# Changing an antibody against a NifU domain protein

The target is a bacterial NIF system FeS cluster assembly NifU C-terminal domain-containing protein: MNETEKQIVEILEKLRPYLQRDGGDVEYVKFEDGIVYVQMLGACVGCASMDSTLKDGIEQILLEEVPGVIGVENIEEYLA

The starting binder is an antibody Fv with a heavy chain (HC) and a light chain (LC): VH: EVTLKESGPALVKPTQTLTLTCTFSGFLNPKTNLVIGWIRQPPGKALEWLANIDGADNKYYNPSLKNRLTISKDTSKNQVVLTMTNMDPVDTATYYCARPIFGIMAVWGQGTMVTVSS VL: DIQMTQSPSSLSASVGDRVTITCLASEDIKNLLAWYQQKPGKAPKLLIYADSIRKSGVPSRFSGSGSGTDYTLTISSLQPEDFATYYCQQNKSLPATFGGGTKVEIK

Modelled complex:
């Protein structure tokens, strides 16, 4: 992993207790073209709370703390 | 970028109901991404969390004040409203609205000072 | 409710000094802790969250550490602009609760 990826993984690990507090979790998948790809796990996967957690929680923190990050996306295991 | 501004009366008499408004902007999807909380700070004292409301209209209150607080939102006006009944001089404080992320108060309004006296 | 005990309540130090502020939680808060700086007449400003992550724009002289019930904020070399009151806040459970504050005065 490059230094930017190491920083992303470190921050995601520190955020996991917040997600686990609420019955969820997150796994790092990859970092490509400024986008951090994660897999959201646990309670409320695919609901409005999951989108808020991703976009207003995780994404806002990574955008602010990691130069080069321009967004965060959830990799869905199943699509409609 | 999220911005927040409190408004309400500077002076309230004991026993009256306080109504405070937080006017917000910069939420990408306010129906789902709106979380606003209220915190107060008596002069020279520590911060006290009062209430939160989220986009799904879930409401959370400090148990010590639960019977006195009501929080509501009007996303069409970009407003969250807090009411606090039966005001007393000990409720004199600066009242802040804030935007929590995971319970971390990431964005704060400038605050509004409310004095409770006869 | 989780009580946060902050110490000292005030301190006075010289520019360049290392300053340490302590928060003690009444139960394990699993590093779910934030630190705020508040200058007179201003709203609090987030400094550190998740115990040790600095908010963007916060100088590197500020650091947080701890585990379990014991947490510290350290200012490694105090600057004139650092005089303020500092608060910790746990975000493990509702109600959110804050420490009593530490007023830092520059000597």
């Amino acid at each position: 992993m490059n230094e930017t990826e190491k920083q992303i993984v470190e921050i995601l690990e520190k955020l996991r207790p917040y997600l686990q507090r609420d019955g969820g979790d997150v796994e790092y998948v990859k970092f490509e073209d400024g986008i951090v790809y994660v897999q959201m796990l646990g309670a409320c996967v695919g609901c409005a709370s999951m989108d808020s957690t991703l976009k207003d929680g995780i994404e806002q923190i990574l955008l602010e703390e990691v130069p080069g990050v321009i967004g965060v996306e959830n990799i869905e295991e199943y699509l409609a | 970028e999220v911005t927040l501004k409190e408004s309400g009366p500077a002076l309230v008499k004991p026993t009256q109901t306080l109504t405070l408004t937080c006017t917000f902007s910069g939420f990408l999807n306010p129906k789902t991404n709106l979380v606003i909380g209220w915190i107060r700070q008596p002069p020279g004292k520590a911060l006290e969390w009062l209430a939160n409301i989220d986009g799904a209209d879930n409401k959370y209150y400090n148990p010590s004040l639960k019977n006195r607080l009501t929080i509501s939102k009007d996303t069409s006006k970009n407003q969250v409203v807090l009411t606090m009944t039966n005001m007393d001089p000990v409720d004199t404080a600066t009242y802040y609205c804030a935007r929590p992320i995971f319970g971390i108060m990431a964005v704060w309004g400038q605050g509004t000072m409310v004095t409770v006296s006869s | 409710d989780i009580q946060m005990t902050q110490s000292p309540s005030s301190l006075s130090a010289s520019v360049g000094d290392r300053v340490t502020i302590t928060c003690l939680a009444s139960e394990d808060i699993k590093n779910l802790l934030a630190w705020y700086q508040q200058k007179p007449g201003k709203a609090p400003k987030l400094l550190i969250y998740a115990d040790s992550i600095r908010k963007s724009g916060v100088p590197s002289r500020f650091s947080g550490s701890g585990s379990g019930t014991d947490y510290t904020l350290t200012i490694s070399s105090l600057q004139p602009e650092d005089f303020a009151t500092y608060y910790c806040q746990q975000n493990k459970s509702l109600p959110a609760t804050f420490g009593g504050g530490t007023k830092v005065e520059i000597k």

The site is largely helical and spans two stretches of the target, Glu10 to Arg21 and Thr53 to Glu65, which mix nonpolar and charged side chains. Binder residues carry HC or LC, and numbering is sequential along each chain. All structures and outcomes here are computed predictions, and none comes from an assay.

## LC leucine 32 to glutamate

Problem: LC Leu32, in CDR-L1, rests against target Pro17 and Tyr18. Is predicted binding worse or better with glutamate?

Solution: Worse, so the starting design stays. The mutant cannot be placed reliably on the target. Losing nonpolar contact may cost more than the charge returns in this background.

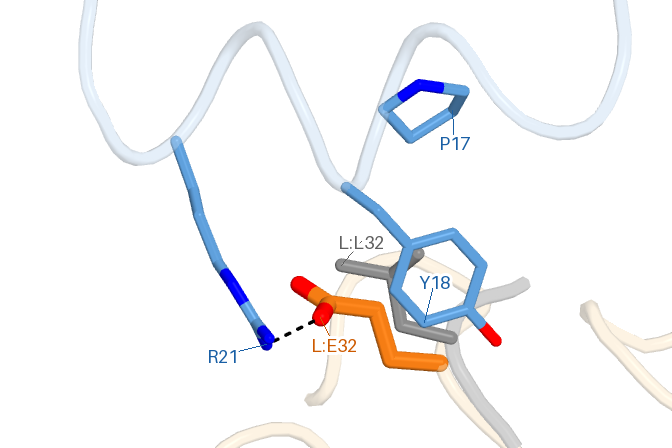
LC leucine 32 (gray) to glutamate (orange), with target Pro17, Tyr18 and Arg21 in blue. Dashes in these pictures mark polar contacts in a single prediction; only those that persist from model to model count as bonds in the text.

## LC asparagine 91 to aspartate

Problem: LC Asn91, in CDR-L3, touches and hydrogen-bonds to target Tyr18 and has a backbone hydrogen bond with target Arg21. What would you expect from aspartate?

Solution: Expect roughly unchanged binding, and the change is not kept. Aspartate gains a salt bridge with target Arg21 but loses the hydrogen bond to Tyr18, and these may cancel.

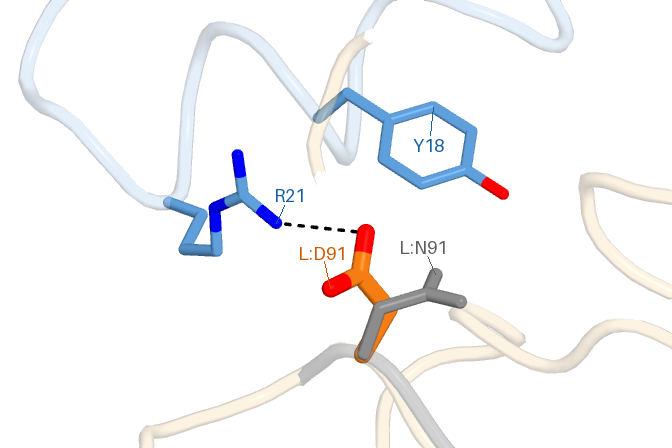
LC asparagine 91 to aspartate, with target Tyr18 and Arg21.

## HC asparagine 33 to histidine

Problem: HC Asn33, in CDR-H1, lies against target Asp56. Identify the impact of histidine on predicted binding strength.

Solution: Predicted strength is essentially unaffected, and asparagine stays. Histidine hydrogen-bonds to target Asp56 and reaches target Ser52, but polar contacts may gain little when they replace contacts with water.

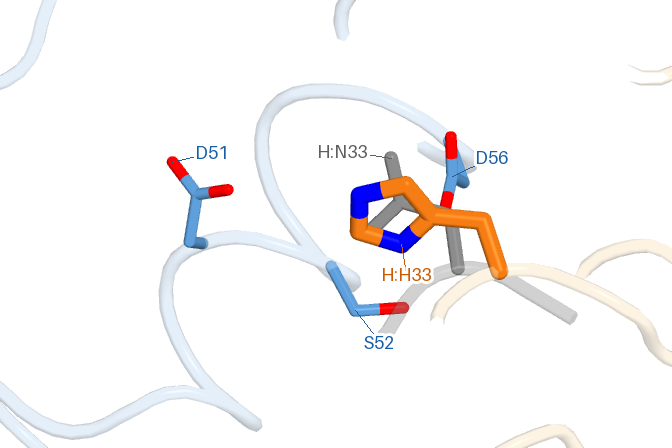
HC asparagine 33 to histidine, with target Asp51, Ser52 and Asp56.

## HC phenylalanine 102 to methionine

Problem: HC Phe102, in CDR-H3, nestles among target Leu15, Tyr18, Leu19, Thr53, Gly57 and Ile61, with a backbone hydrogen bond to Arg21. Is the methionine mutant predicted to be the better binder?

Solution: No, it is predicted comparable, and phenylalanine stays. Methionine retains the backbone bond and contact with target Leu15, Tyr18 and Gly57. Meanwhile LC Ala50 reaches target Lys14 and LC Ile53 reaches target Ile11, perhaps offsetting the lost contacts.

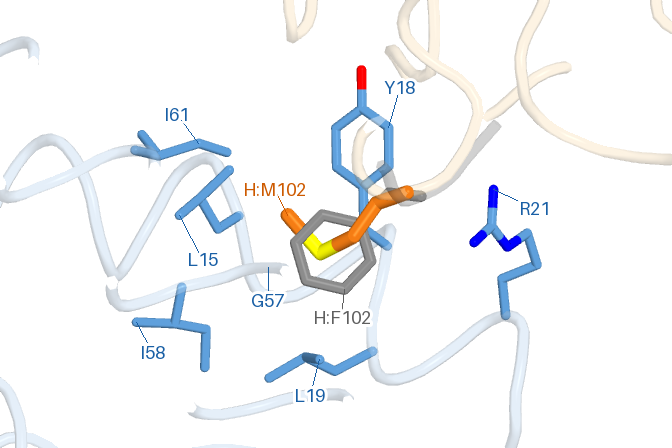
HC phenylalanine 102 to methionine, with target residues including Leu15, Tyr18, Leu19 and Ile61.

## HC isoleucine 101 to arginine and LC leucine 32 to valine

Problem: HC Ile101, in CDR-H3, touches target Gly57, while LC Leu32 touches target Pro17 and Tyr18. Is predicted binding worse or better with arginine and valine, respectively?

Solution: Far worse, and both are dropped. No dependable bound structure emerges. Arginine may be too long and charged for its place, and valine too short, but neither effect is isolated.

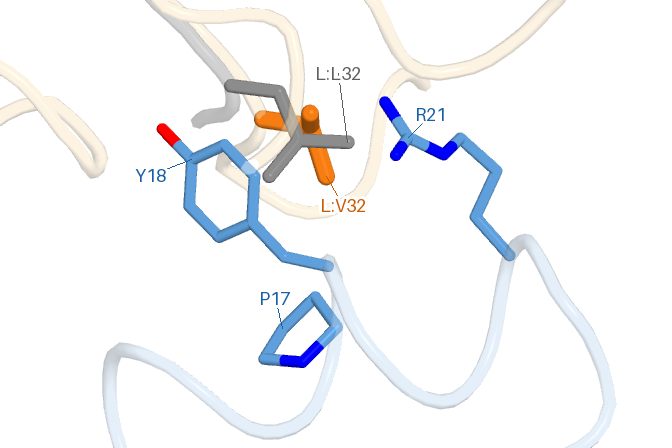
LC leucine 32 to valine, with target Pro17, Tyr18 and Arg21.

## LC tyrosine 49 to valine

Problem: LC Tyr49, a framework residue, leans on target Ile61. What would you expect from valine?

Solution: Expect weaker binding, most likely, so tyrosine stays. The mutant's position on the target is uncertain, but valine plausibly cannot cover the surface that the ring does.

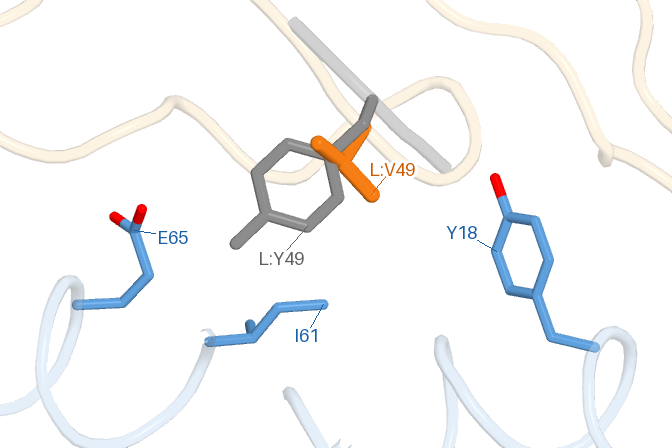
LC tyrosine 49 to valine, with target Tyr18, Ile61 and Glu65.

## HC phenylalanine 102 to histidine and LC arginine 54 to isoleucine

Problem: HC Phe102 fills the patch around target Leu15, Tyr18 and Ile61, while LC Arg54, in CDR-L2, only grazes target Glu65. Identify the predicted impact of histidine and isoleucine, respectively.

Solution: Predicted binding strength decreases sharply, and neither change is kept. There are no trustworthy contacts to inspect. A polar histidine in a nonpolar patch is a reasonable suspect, though the LC change may contribute.

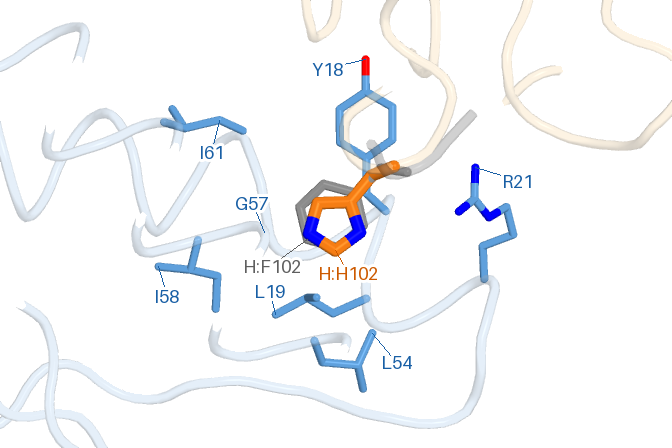
HC phenylalanine 102 to histidine, with target residues including Tyr18, Leu19, Ile58 and Ile61.

## LC alanine 50 to arginine

Problem: LC Ala50, in CDR-L2, sits against target Tyr18 and shares a backbone hydrogen bond with it. Is the arginine mutant predicted to be the better binder?

Solution: No, it is predicted far worse, and alanine stays. The complex is not modelled with confidence. Arginine probably crowds target Tyr18 and brings a like charge near target Lys14.

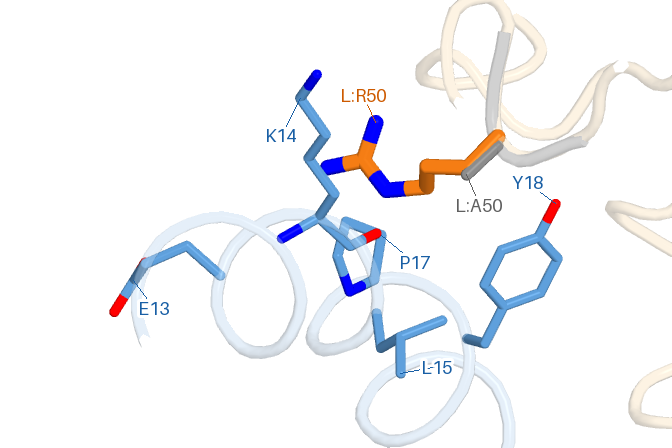
LC alanine 50 to arginine, overlaid on the earlier design's pose, with target residues including Lys14, Pro17 and Tyr18.

## LC isoleucine 53 to leucine

Problem: LC Ile53, in CDR-L2, contacts target Lys14 and Glu65. Is predicted binding worse or better with leucine?

Solution: Better, and this mutant becomes the best design so far. Leucine keeps target Lys14 and exchanges Glu65 for Ile11, while HC Phe102 gains target Ile58. Branching farther from the backbone may help the side chain reach a nonpolar partner.

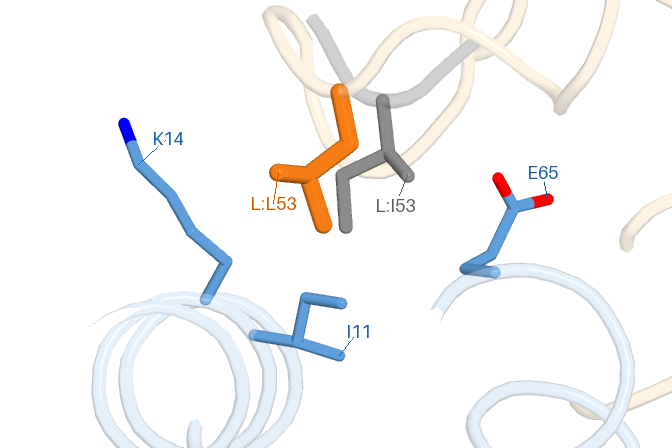
LC isoleucine 53 to leucine, with target Ile11, Lys14 and Glu65.

## LC leucine 32 to glutamate, alongside LC Leu53

Problem: In the best design so far, LC Leu32 touches target Pro17, Tyr18 and Arg21. What would you expect from glutamate?

Solution: Expect stronger binding, probably, and the change is carried forward. Glutamate still lies against target Pro17 and Tyr18 and forms a salt bridge with Arg21. LC Leu53 gains target Glu10 and LC Lys55 pairs with target Glu65, although LC Ala50 loses its contacts with target Tyr18.

The same change is unfavorable in the starting design. LC Leu53 may seat the binder so that the charges can pair.

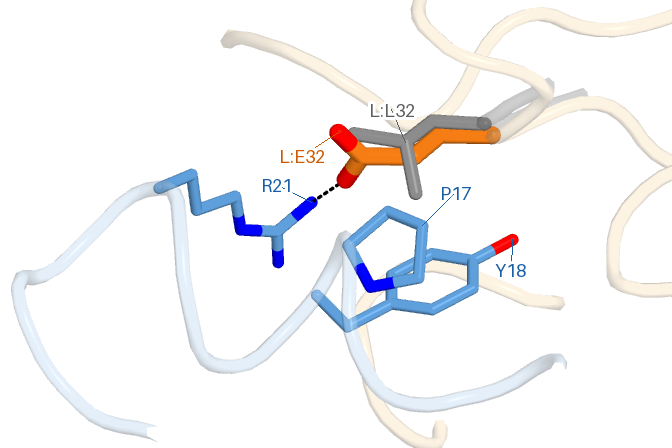
LC leucine 32 to glutamate, with target Pro17, Tyr18 and Arg21.

## LC tyrosine 49 to methionine

Problem: LC Tyr49 now lies against target Ile61 and Glu65. Identify the impact of methionine on predicted binding strength.

Solution: Predicted strength decreases greatly, so tyrosine stays. No reliable placement results. Since valine also fares poorly, nonpolar character alone seems insufficient, and the broad, rigid ring may matter.

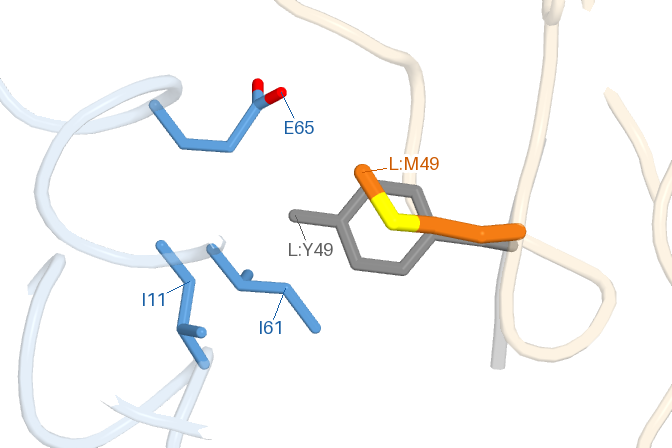
LC tyrosine 49 to methionine, with target Ile11, Ile61 and Glu65.

## HC arginine 99 to histidine and LC asparagine 31 to methionine

Problem: HC Arg99, in CDR-H3, now only brushes target Asp56 and Gln60, and LC Asn31, in CDR-L1, skims target Tyr18. Is the mutant with histidine and methionine, respectively, predicted to be the better binder?

Solution: No, it is predicted comparable, and neither change is kept. Histidine hydrogen-bonds to target Gln60, while methionine remains peripheral. HC Thr32 bonds to target Asp56, and HC Asn33 and HC Ile101 reach target Gln60, but HC Phe102 loses target Thr53. The rearrangement brings no clear benefit.

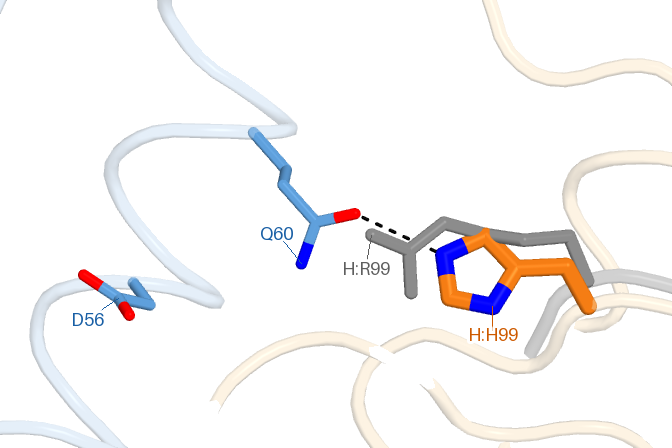
HC arginine 99 to histidine, with target Asp56 and Gln60.

## LC leucine 53 to glutamate

Problem: LC Leu53 rests on target Glu10, Ile11 and Lys14. Is predicted binding worse or better with glutamate?

Solution: Far worse, and leucine stays. The bound arrangement is uncertain. Repulsion from target Glu10 and poorer contact with Ile11 may outweigh any attraction to Lys14.

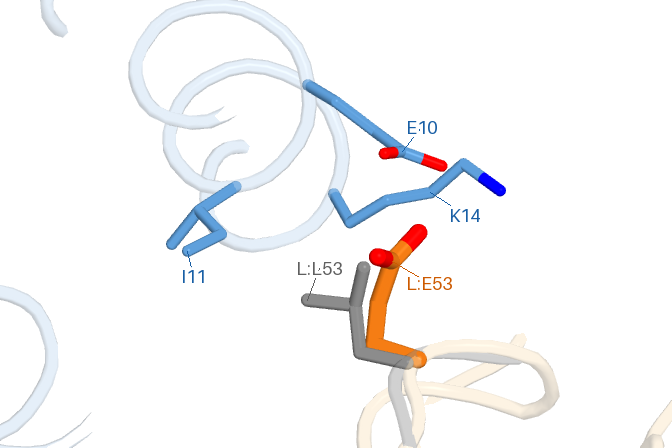
LC leucine 53 to glutamate, overlaid on the earlier design's pose, with target Glu10, Ile11 and Lys14.

## HC alanine 106 to threonine and LC asparagine 91 to aspartate

Problem: HC Ala106, in CDR-H3, has no consistent target contact, while LC Asn91 engages target Tyr18 and Arg21. What would you expect from threonine and aspartate, respectively?

Solution: Expect stronger binding, probably, and both changes are carried forward. Threonine just grazes target Glu64, and aspartate preserves asparagine's contacts, including the hydrogen bond to target Tyr18. HC Arg99 gains a salt bridge with target Glu64, and LC Lys55 settles against target Glu65, so the benefit may be indirect. Aspartate alone is neutral in the starting design, but that background differs, so neither change can take sole credit.

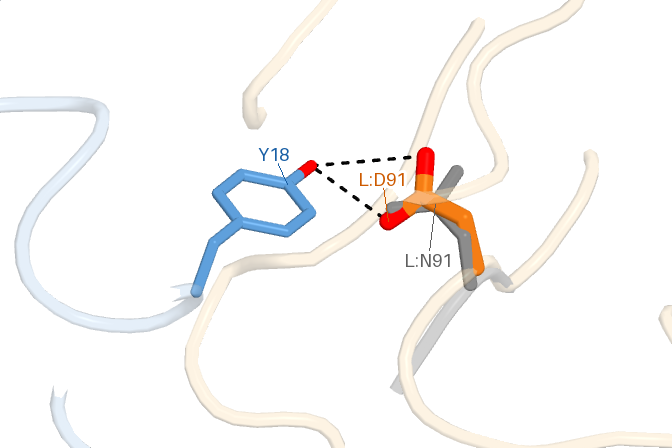
LC asparagine 91 to aspartate, with target Tyr18.

## HC isoleucine 104 to arginine

Problem: HC Ile104, in CDR-H3, presses against target Tyr18. Identify the impact of arginine on predicted binding strength.

Solution: Predicted strength decreases steeply, and isoleucine stays. No convincing complex is modelled. Arginine likely forces a bulky charge into nonpolar surroundings.

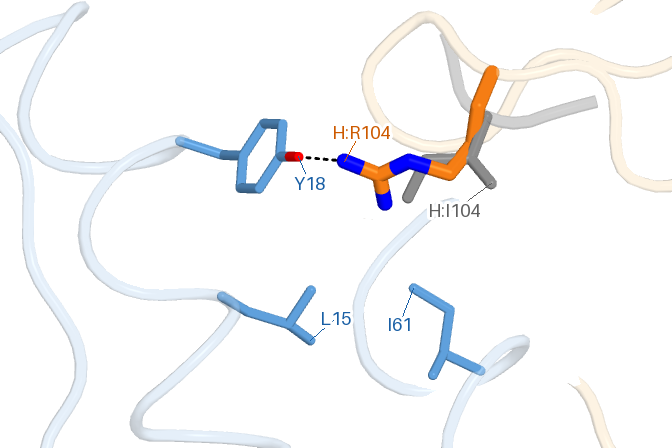
HC isoleucine 104 to arginine, with target Leu15, Tyr18 and Ile61.

## What the predictions favor

The best design overall combines LC isoleucine 53 to leucine, LC leucine 32 to glutamate, LC asparagine 91 to aspartate and HC alanine 106 to threonine. It is predicted to bind far better than the start, with a confidently modelled interface.

Its sequence is: VH: EVTLKESGPALVKPTQTLTLTCTFSGFLNPKTNLVIGWIRQPPGKALEWLANIDGADNKYYNPSLKNRLTISKDTSKNQVVLTMTNMDPVDTATYYCARPIFGIMTVWGQGTMVTVSS VL: DIQMTQSPSSLSASVGDRVTITCLASEDIKNELAWYQQKPGKAPKLLIYADSLRKSGVPSRFSGSGSGTDYTLTISSLQPEDFATYYCQQDKSLPATFGGGTKVEIK

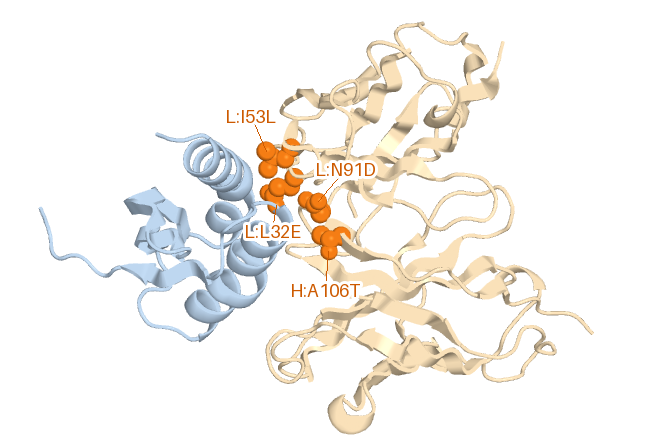
The final complex, with the target pale blue, the binder pale orange and the changed side chains as orange spheres.

The predictions favor a nonpolar center around target Leu15, Tyr18 and Ile61. Phenylalanine at HC 102 covers it, with methionine a comparable substitute, flanked by isoleucines at HC 101 and HC 104. They also favor tyrosine at LC 49, a small residue at LC 50 and leucine at LC 53.

Around that center, they favor complementary charges: LC Lys55 and HC Arg99 facing the target's Glu64 and Glu65 region, and LC Glu32 facing target Arg21 once LC Leu53 is present. LC 91 suits a short polar side chain that can hydrogen-bond to target Tyr18.

They argue against arginine at LC 50 or HC 104, glutamate at LC 53, and valine or methionine at LC 49. Polar replacements at HC 101 and HC 102 also look risky, although that evidence comes only from paired changes.